The binder, a nanobody, covers a largely helical surface of UPF0291 protein FD13_GL001499 from Levilactobacillus. This surface is mostly hydrophobic, with an arginine beside its aromatic side chains and a loop at one end.

Target sequence: MDLMAETTMDTLLVRINELAHKAKGTGLTDDETAERADLRQQYLKLFRASFKSQIETMAVFDKDGNEVTPKKVQKLQRAKGLRDN

Starting nanobody: QVQLVESGGGLVQPGGSLRLSCAASGFTLSDADLYWVRQAPGKGPEWLSHMDLFTGEKKYTDSVKGRFTISRDNAKNTLYLQMNSLKPDDTAVYYCVAGIPSSRGGYYWGQGTQVTVSS

Structure prediction before any mutation:
Amino acid sequence: MDLMAETTMDTLLVRINELAHKAKGTGLTDDETAERADLRQQYLKLFRASFKSQIETMAVFDKDGNEVTPKKVQKLQRAKGLRDN
Amino acid sequence: QVQLVESGGGLVQPGGSLRLSCAASGFTLSDADLYWVRQAPGKGPEWLSHMDLFTGEKKYTDSVKGRFTISRDNAKNTLYLQMNSLKPDDTAVYYCVAGIPSSRGGYYWGQGTQVTVSS
């Protein structure tokens, strides 16, 4: 989900930037104005979802500074490329 | 450039109150999704509160509803967390987080401030 969301966000940004550039030049049609509004909302939803994913994969440390990250979180970290062991 | 600095943590007795501050620079708070997150020793981080960048709507996780209040002072560009009826389980490092969805955007975290609730 999170890797798919990041790829989708990049695709959305490409089109959003194209429409932003056109808006500064020749202007947008009514259809393009609606498209930009919709794409920005899709981007925002994914942007907010990515924050929850970041929190779920944070390392855990005890009061002495030793890592005690739960194994289920370590598994998620490995799946996202955040942990090599 | 973008910077968040938390302050106001400390040692407090159960039942006490603290107000945390998060001074922002390099961006305007009203342009960002704003969050408070805490992490206790040995535990995963816990999302506590969110202020919606568009509507200003405030949301809270169940464990802090009615006790904690997120607020913002636009003139000082500062986010607050008012914490009342504190419990030992509230002991943690508290972080403010700003989500800025522009082309230079991302999630920016403060360094954290320690809150310790102990008799």

Numbering runs sequentially along each chain, not by an antibody scheme. All structures and binding changes here are computed, not measured in the lab.

At the start, the nanobody's L53 and F54 in CDR2 rest on target L44. Its Y35 in CDR1 and V97, P101 and Y107 in CDR3 cover target L44, F47 and F51, while its D33 and D52 form salt bridges with target R48. Framework residues continue along target I55, M58 and the loop. Each candidate changes the nanobody and is compared with the working design, the best so far.

## Candidate 1

Y35R, L53S, F54V and G99A: a much worse binder, by prediction. Y35R replaces a ring against target F51 with a positive charge, while L53S and F54V shrink the side chains covering target L44. Lost hydrophobic contact is a plausible cause, but the candidate cannot be placed reliably, so its new contacts are unknown.

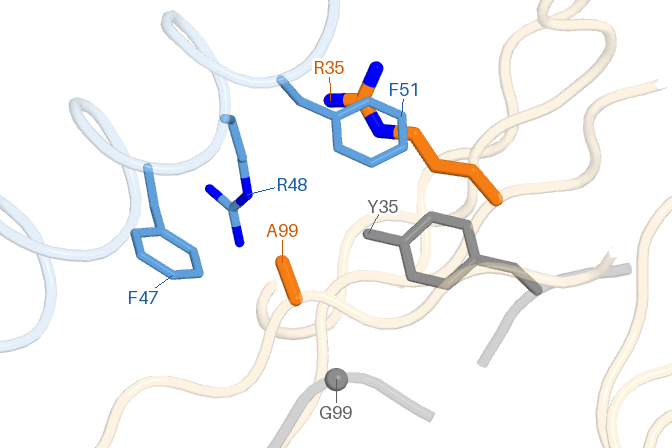
Y35R and G99A near target F47, R48 and F51, with old side chains gray, new ones orange and target residues blue. Throughout, dashed lines are the polar contacts of just the one model drawn; only those that persist from model to model count as bonds in the text.

## Candidate 2

From what the model says, the set L29I, S103G, G106L and Y107F likely diminishes binding. L29 and S103 have no steady contacts to lose. G106 grazes target F47, and Y107 lies against target F47 and F51. The new pose is uncertain, and the old contacts single out no cause.

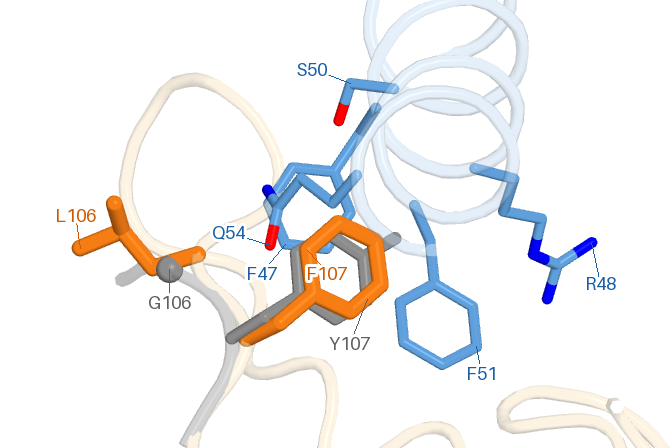
Y107F and G106L, overlaid on the earlier pose, near target F47, F51 and Q54.

## Candidate 3

For K58T, S103N, R104T and Y107F, the predicted change in binding is an increase. F107 keeps the ring contact with target F47 and F51 but, lacking a hydroxyl, makes no hydrogen bond to the F47 backbone. N103 now brushes target L13, N17 and Y43. Positions 58 and 104 shed positive charges, with no steady contact before or after, and framework Q39 loses its hydrogen bond to the backbone of target A59.

These contacts do not clearly explain the gain. Y107F also appears in candidate 2, so it does not ensure improvement. All four changes enter the working design.

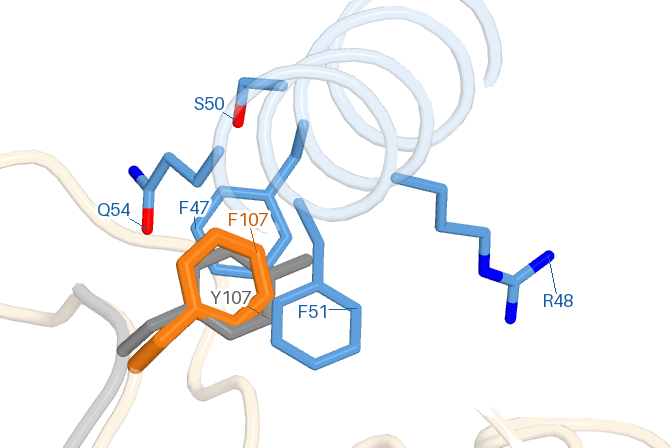
Y107F beside target F47, R48 and F51.

## Candidate 4

Following I100M, P101Q and F107Y, predicted binding is sharply reduced. I100 only skims target F47, but P101 sits against target Y43, L44 and F47. Glutamine brings a polar amide to that hydrophobic patch and removes proline's constraint on the loop. Either could matter, though no dependable pose shows it.

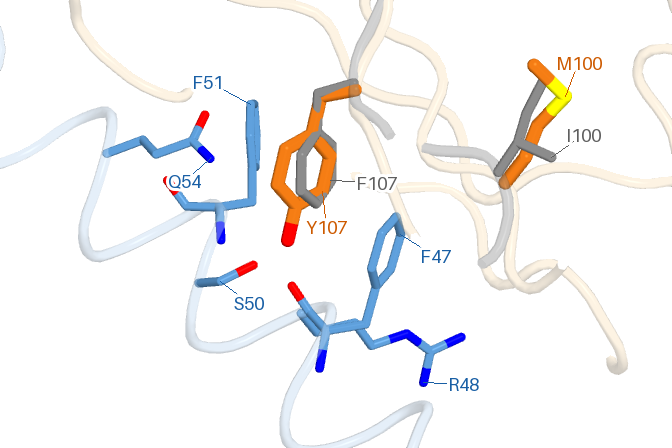
F107Y and I100M, overlaid on the earlier pose, near target F47 and F51.

## Candidate 5

G99Y, S102G and N103S: a far weaker binder in the model. All three original residues touch the target only lightly, at F47, Y43 and nearby. Tyrosine needs much more room than glycine, so it may crowd CDR3, but the new arrangement is unresolved.

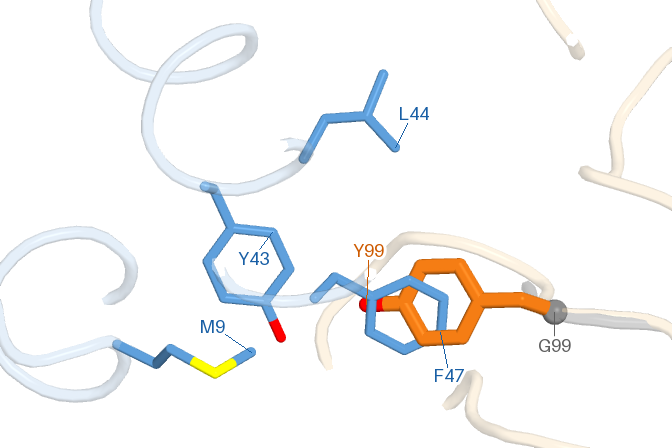
G99Y, overlaid on the earlier pose, near target Y43, L44 and F47.

## Candidate 6

According to the model, combining G99Y, P101F and S102D likely weakens binding greatly. Two large rings enter the loop facing target Y43, L44 and F47, with a negative charge beside them. Aromatic side chains can suit such a patch, but only if they fit, and this candidate finds no convincing placement.

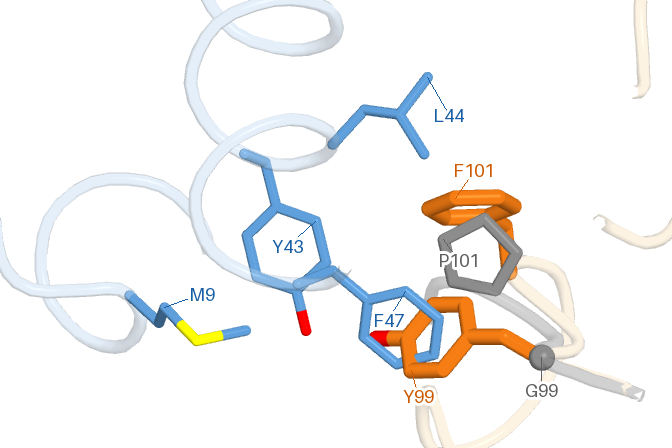
P101F and G99Y, overlaid on the earlier pose, near target Y43, L44 and F47.

## Candidate 7

For L53F, F54Y, V97I and F107L, the computed effect on binding is a large decrease. The first two enlarge side chains on target L44, V97I adds bulk at target F51, and F107L removes the ring against target F47 and F51. The chemistry stays broadly hydrophobic, which suggests that shape matters too, although the pose is too uncertain to check.

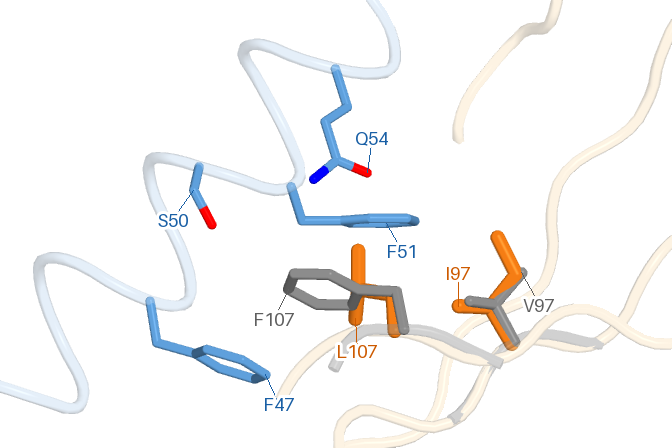
F107L and V97I, overlaid on the earlier pose, near target F47 and F51.

## Candidate 8

After F54N, G99L, P101T and G106A, modelled binding is greatly reduced. Both residues 54 and 101 originally contact target L44, and both become more polar. Two glycines near target F47 also gain side chains. Poorer cover of L44 or a distorted loop could be responsible, but no trustworthy pose distinguishes them.

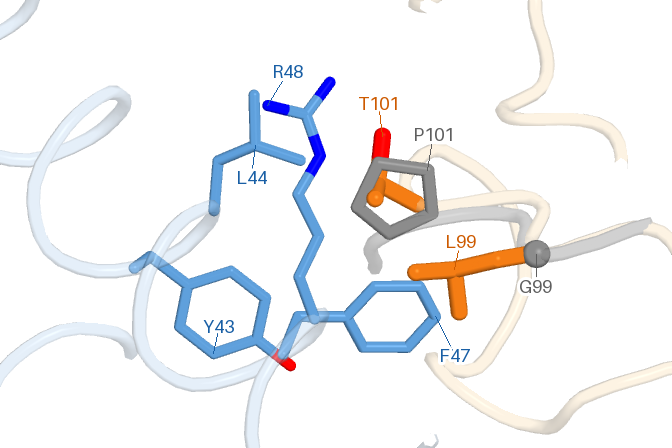
P101T and G99L, overlaid on the earlier pose, near target Y43, L44 and F47.

## Candidate 9

D33N, L53Q, I100L and F107Y: predicted to be a much poorer binder. Asparagine resembles aspartate in shape but cannot keep the salt bridge with target R48, and L53Q makes a contact with target L44 polar. Both are plausible costs, inferred from the old contacts because the new ones are uncertain.

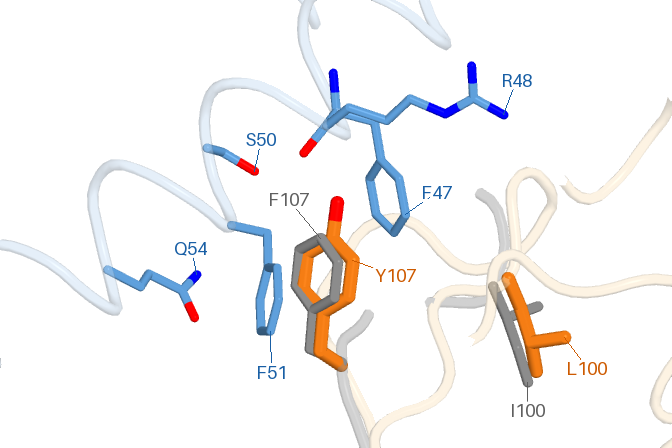
F107Y and I100L, overlaid on the earlier pose, near target F47, R48 and F51.

## Candidate 10

The model suggests that Y35D, F54N and P101E together diminish binding severely. Side chains lying on target F51, L44 and F47 all become polar or charged. Burying such groups costs their contact with water, which may explain why no clear binding pose emerges.

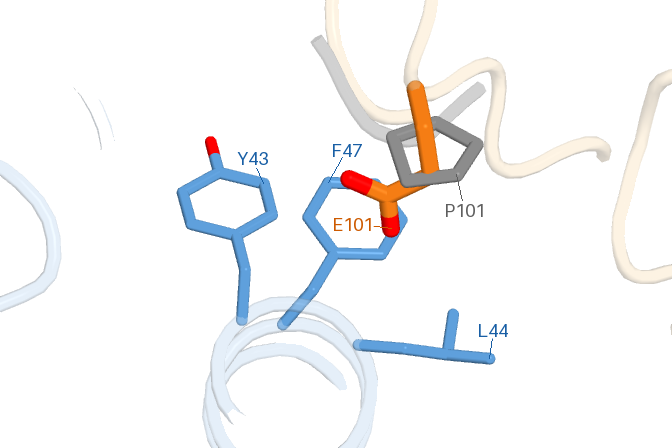
P101E, overlaid on the earlier pose, near target Y43, L44 and F47.

## Candidate 11

For Y35W, D52E, L53F and P101F, the expected shift in binding is a steep decrease. D52E keeps the charge that pairs with target R48 but lengthens its reach. The other changes add bulk against target F51, L44 and F47. Crowding is possible, though the candidate's placement remains unsettled.

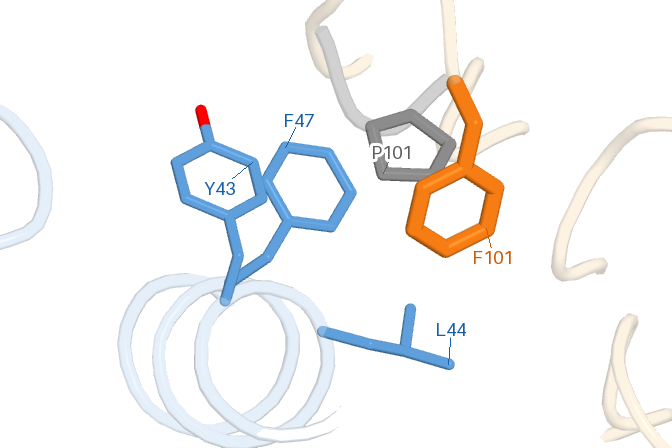
P101F, overlaid on the earlier pose, near target Y43, L44 and F47.

## Candidate 12

With Y35F, G99W and N103L, predicted binding is reduced. Y35F retains a ring for target F51, and N103L makes a light contact hydrophobic. G99W is the most drastic change in size, close to target F47. Without a reliable pose, their effects cannot be separated.

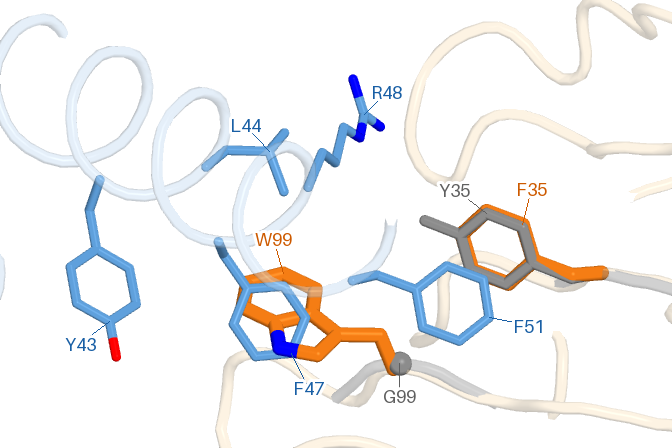
G99W and Y35F, overlaid on the earlier pose, near target F47, R48 and F51.

## Candidate 13

D33T, D52L and P101W: a far worse binder, as computed. Both aspartates that pair with target R48 are gone, and a bulky tryptophan replaces the proline at target Y43, L44 and F47. Leaving the arginine without these partners probably contributes, though the new contacts cannot be established.

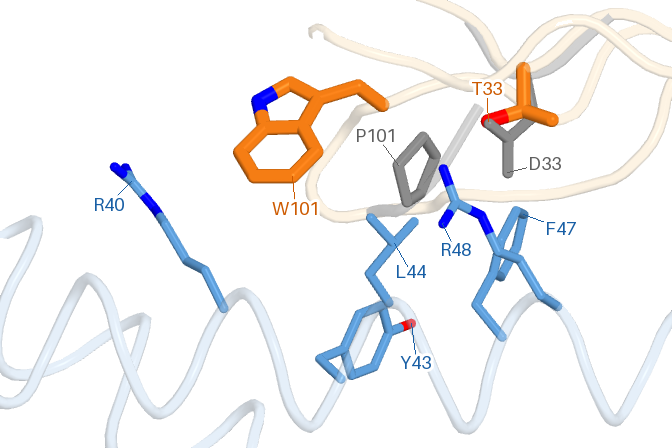
P101W and D33T, overlaid on the earlier pose, near target L44, F47 and R48.

## Candidate 14

From the model's results, the set D31N, P101M and G106I likely enhances binding greatly. Where P101 meets target Y43, L44 and F47, M101 keeps Y43 and reaches L13. Methionine is hydrophobic, unbranched and flexible, so it may fit where rings and polar groups do not. Residue 106 trades a light touch on target F47 for one on S50, and residue 31 still makes no steady contact.

Elsewhere, the nanobody's D33 gains contact with target F47, Y35 hydrogen bonds to target R48, and V37 meets target I55. The interface appears to settle differently, and no single change can take the credit. All three join the working design.

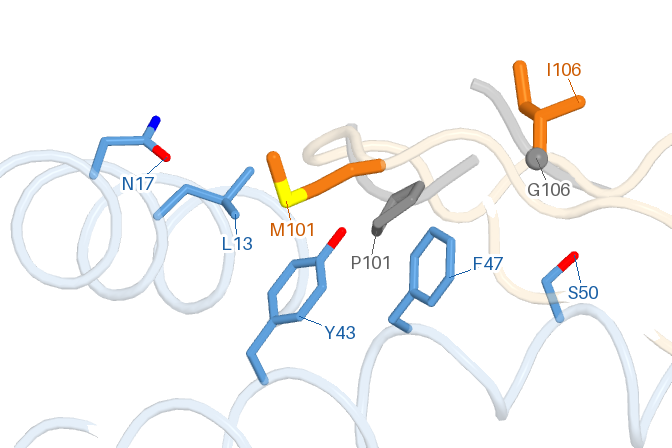
P101M and G106I, with the two designs superimposed, near target L13, Y43, F47 and S50.

## Candidate 15

For Y35P, G99Y, T104K and F107L, the prediction is a large decrease in binding. Proline cannot supply Y35's hydrogen bond to target R48 and may disturb its strand. F107L removes a ring that now contacts target F47, R48 and F51, while T104K adds charge near target M1 and M9. These are possible causes only, since the pose is doubtful.

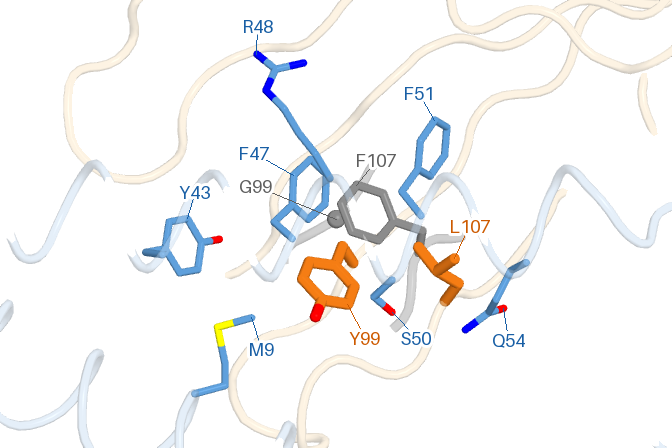
F107L and G99Y near target Y43, F47, R48 and F51.

## Candidate 16

Following L53I, M101P, N103S and F107Y, modelled binding is reduced. I53 still meets target L44, and S103, like N103, contacts target D10. P101 keeps target Y43 but loses L13. Y107 retains target F47, F51 and a backbone hydrogen bond to Q54, but loses R48.

The nanobody's W47 gains contact with target F51, yet D33 leaves target F47, F54 leaves target I16, and Y35 loses its hydrogen bond to R48. This pattern supports a role for M101 without isolating it.

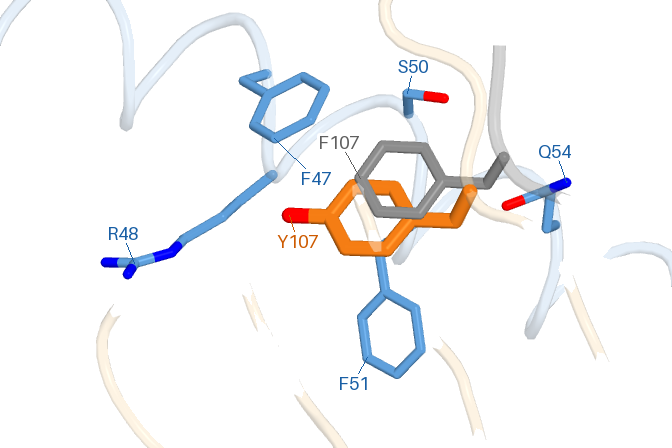
F107Y beside target F47, R48, F51 and Q54.

## What the predictions favor

The best design is candidate 14, carrying D31N, K58T, P101M, S103N, R104T, G106I and Y107F. It is predicted to bind far better than the start, with moderate confidence in its interface.

Final nanobody: QVQLVESGGGLVQPGGSLRLSCAASGFTLSNADLYWVRQAPGKGPEWLSHMDLFTGETKYTDSVKGRFTISRDNAKNTLYLQMNSLKPDDTAVYYCVAGIMSNTGIFYWGQGTQVTVSS

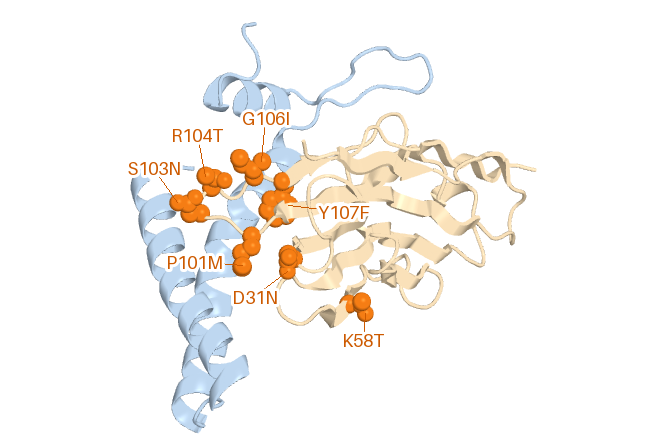
The final complex, with the target pale blue, the nanobody pale orange and side chains that differ from the start as orange spheres.

The predictions favor well-fitted hydrophobic cover of the target's helical face. The nanobody's Y35, V37, V97, F107 and W109 surround target F51, its L53 and F54 cover target L44, and its flexible M101 reaches target L13 and Y43. Framework P45 and W109 cover target I55 and M58, while Q39 and G42 hydrogen bond to the backbone of the target's loop.

Target R48 is best served by acidic and hydrogen-bonding partners: the nanobody's D33 and D52, supported by Y35 and H50.

The predictions argue against removing those acids, making nanobody positions 53, 54 or 101 polar, enlarging G99, putting a large aromatic ring at 101, or losing the ring at 35 or 107. Because every candidate combines changes, these are patterns across designs rather than isolated effects.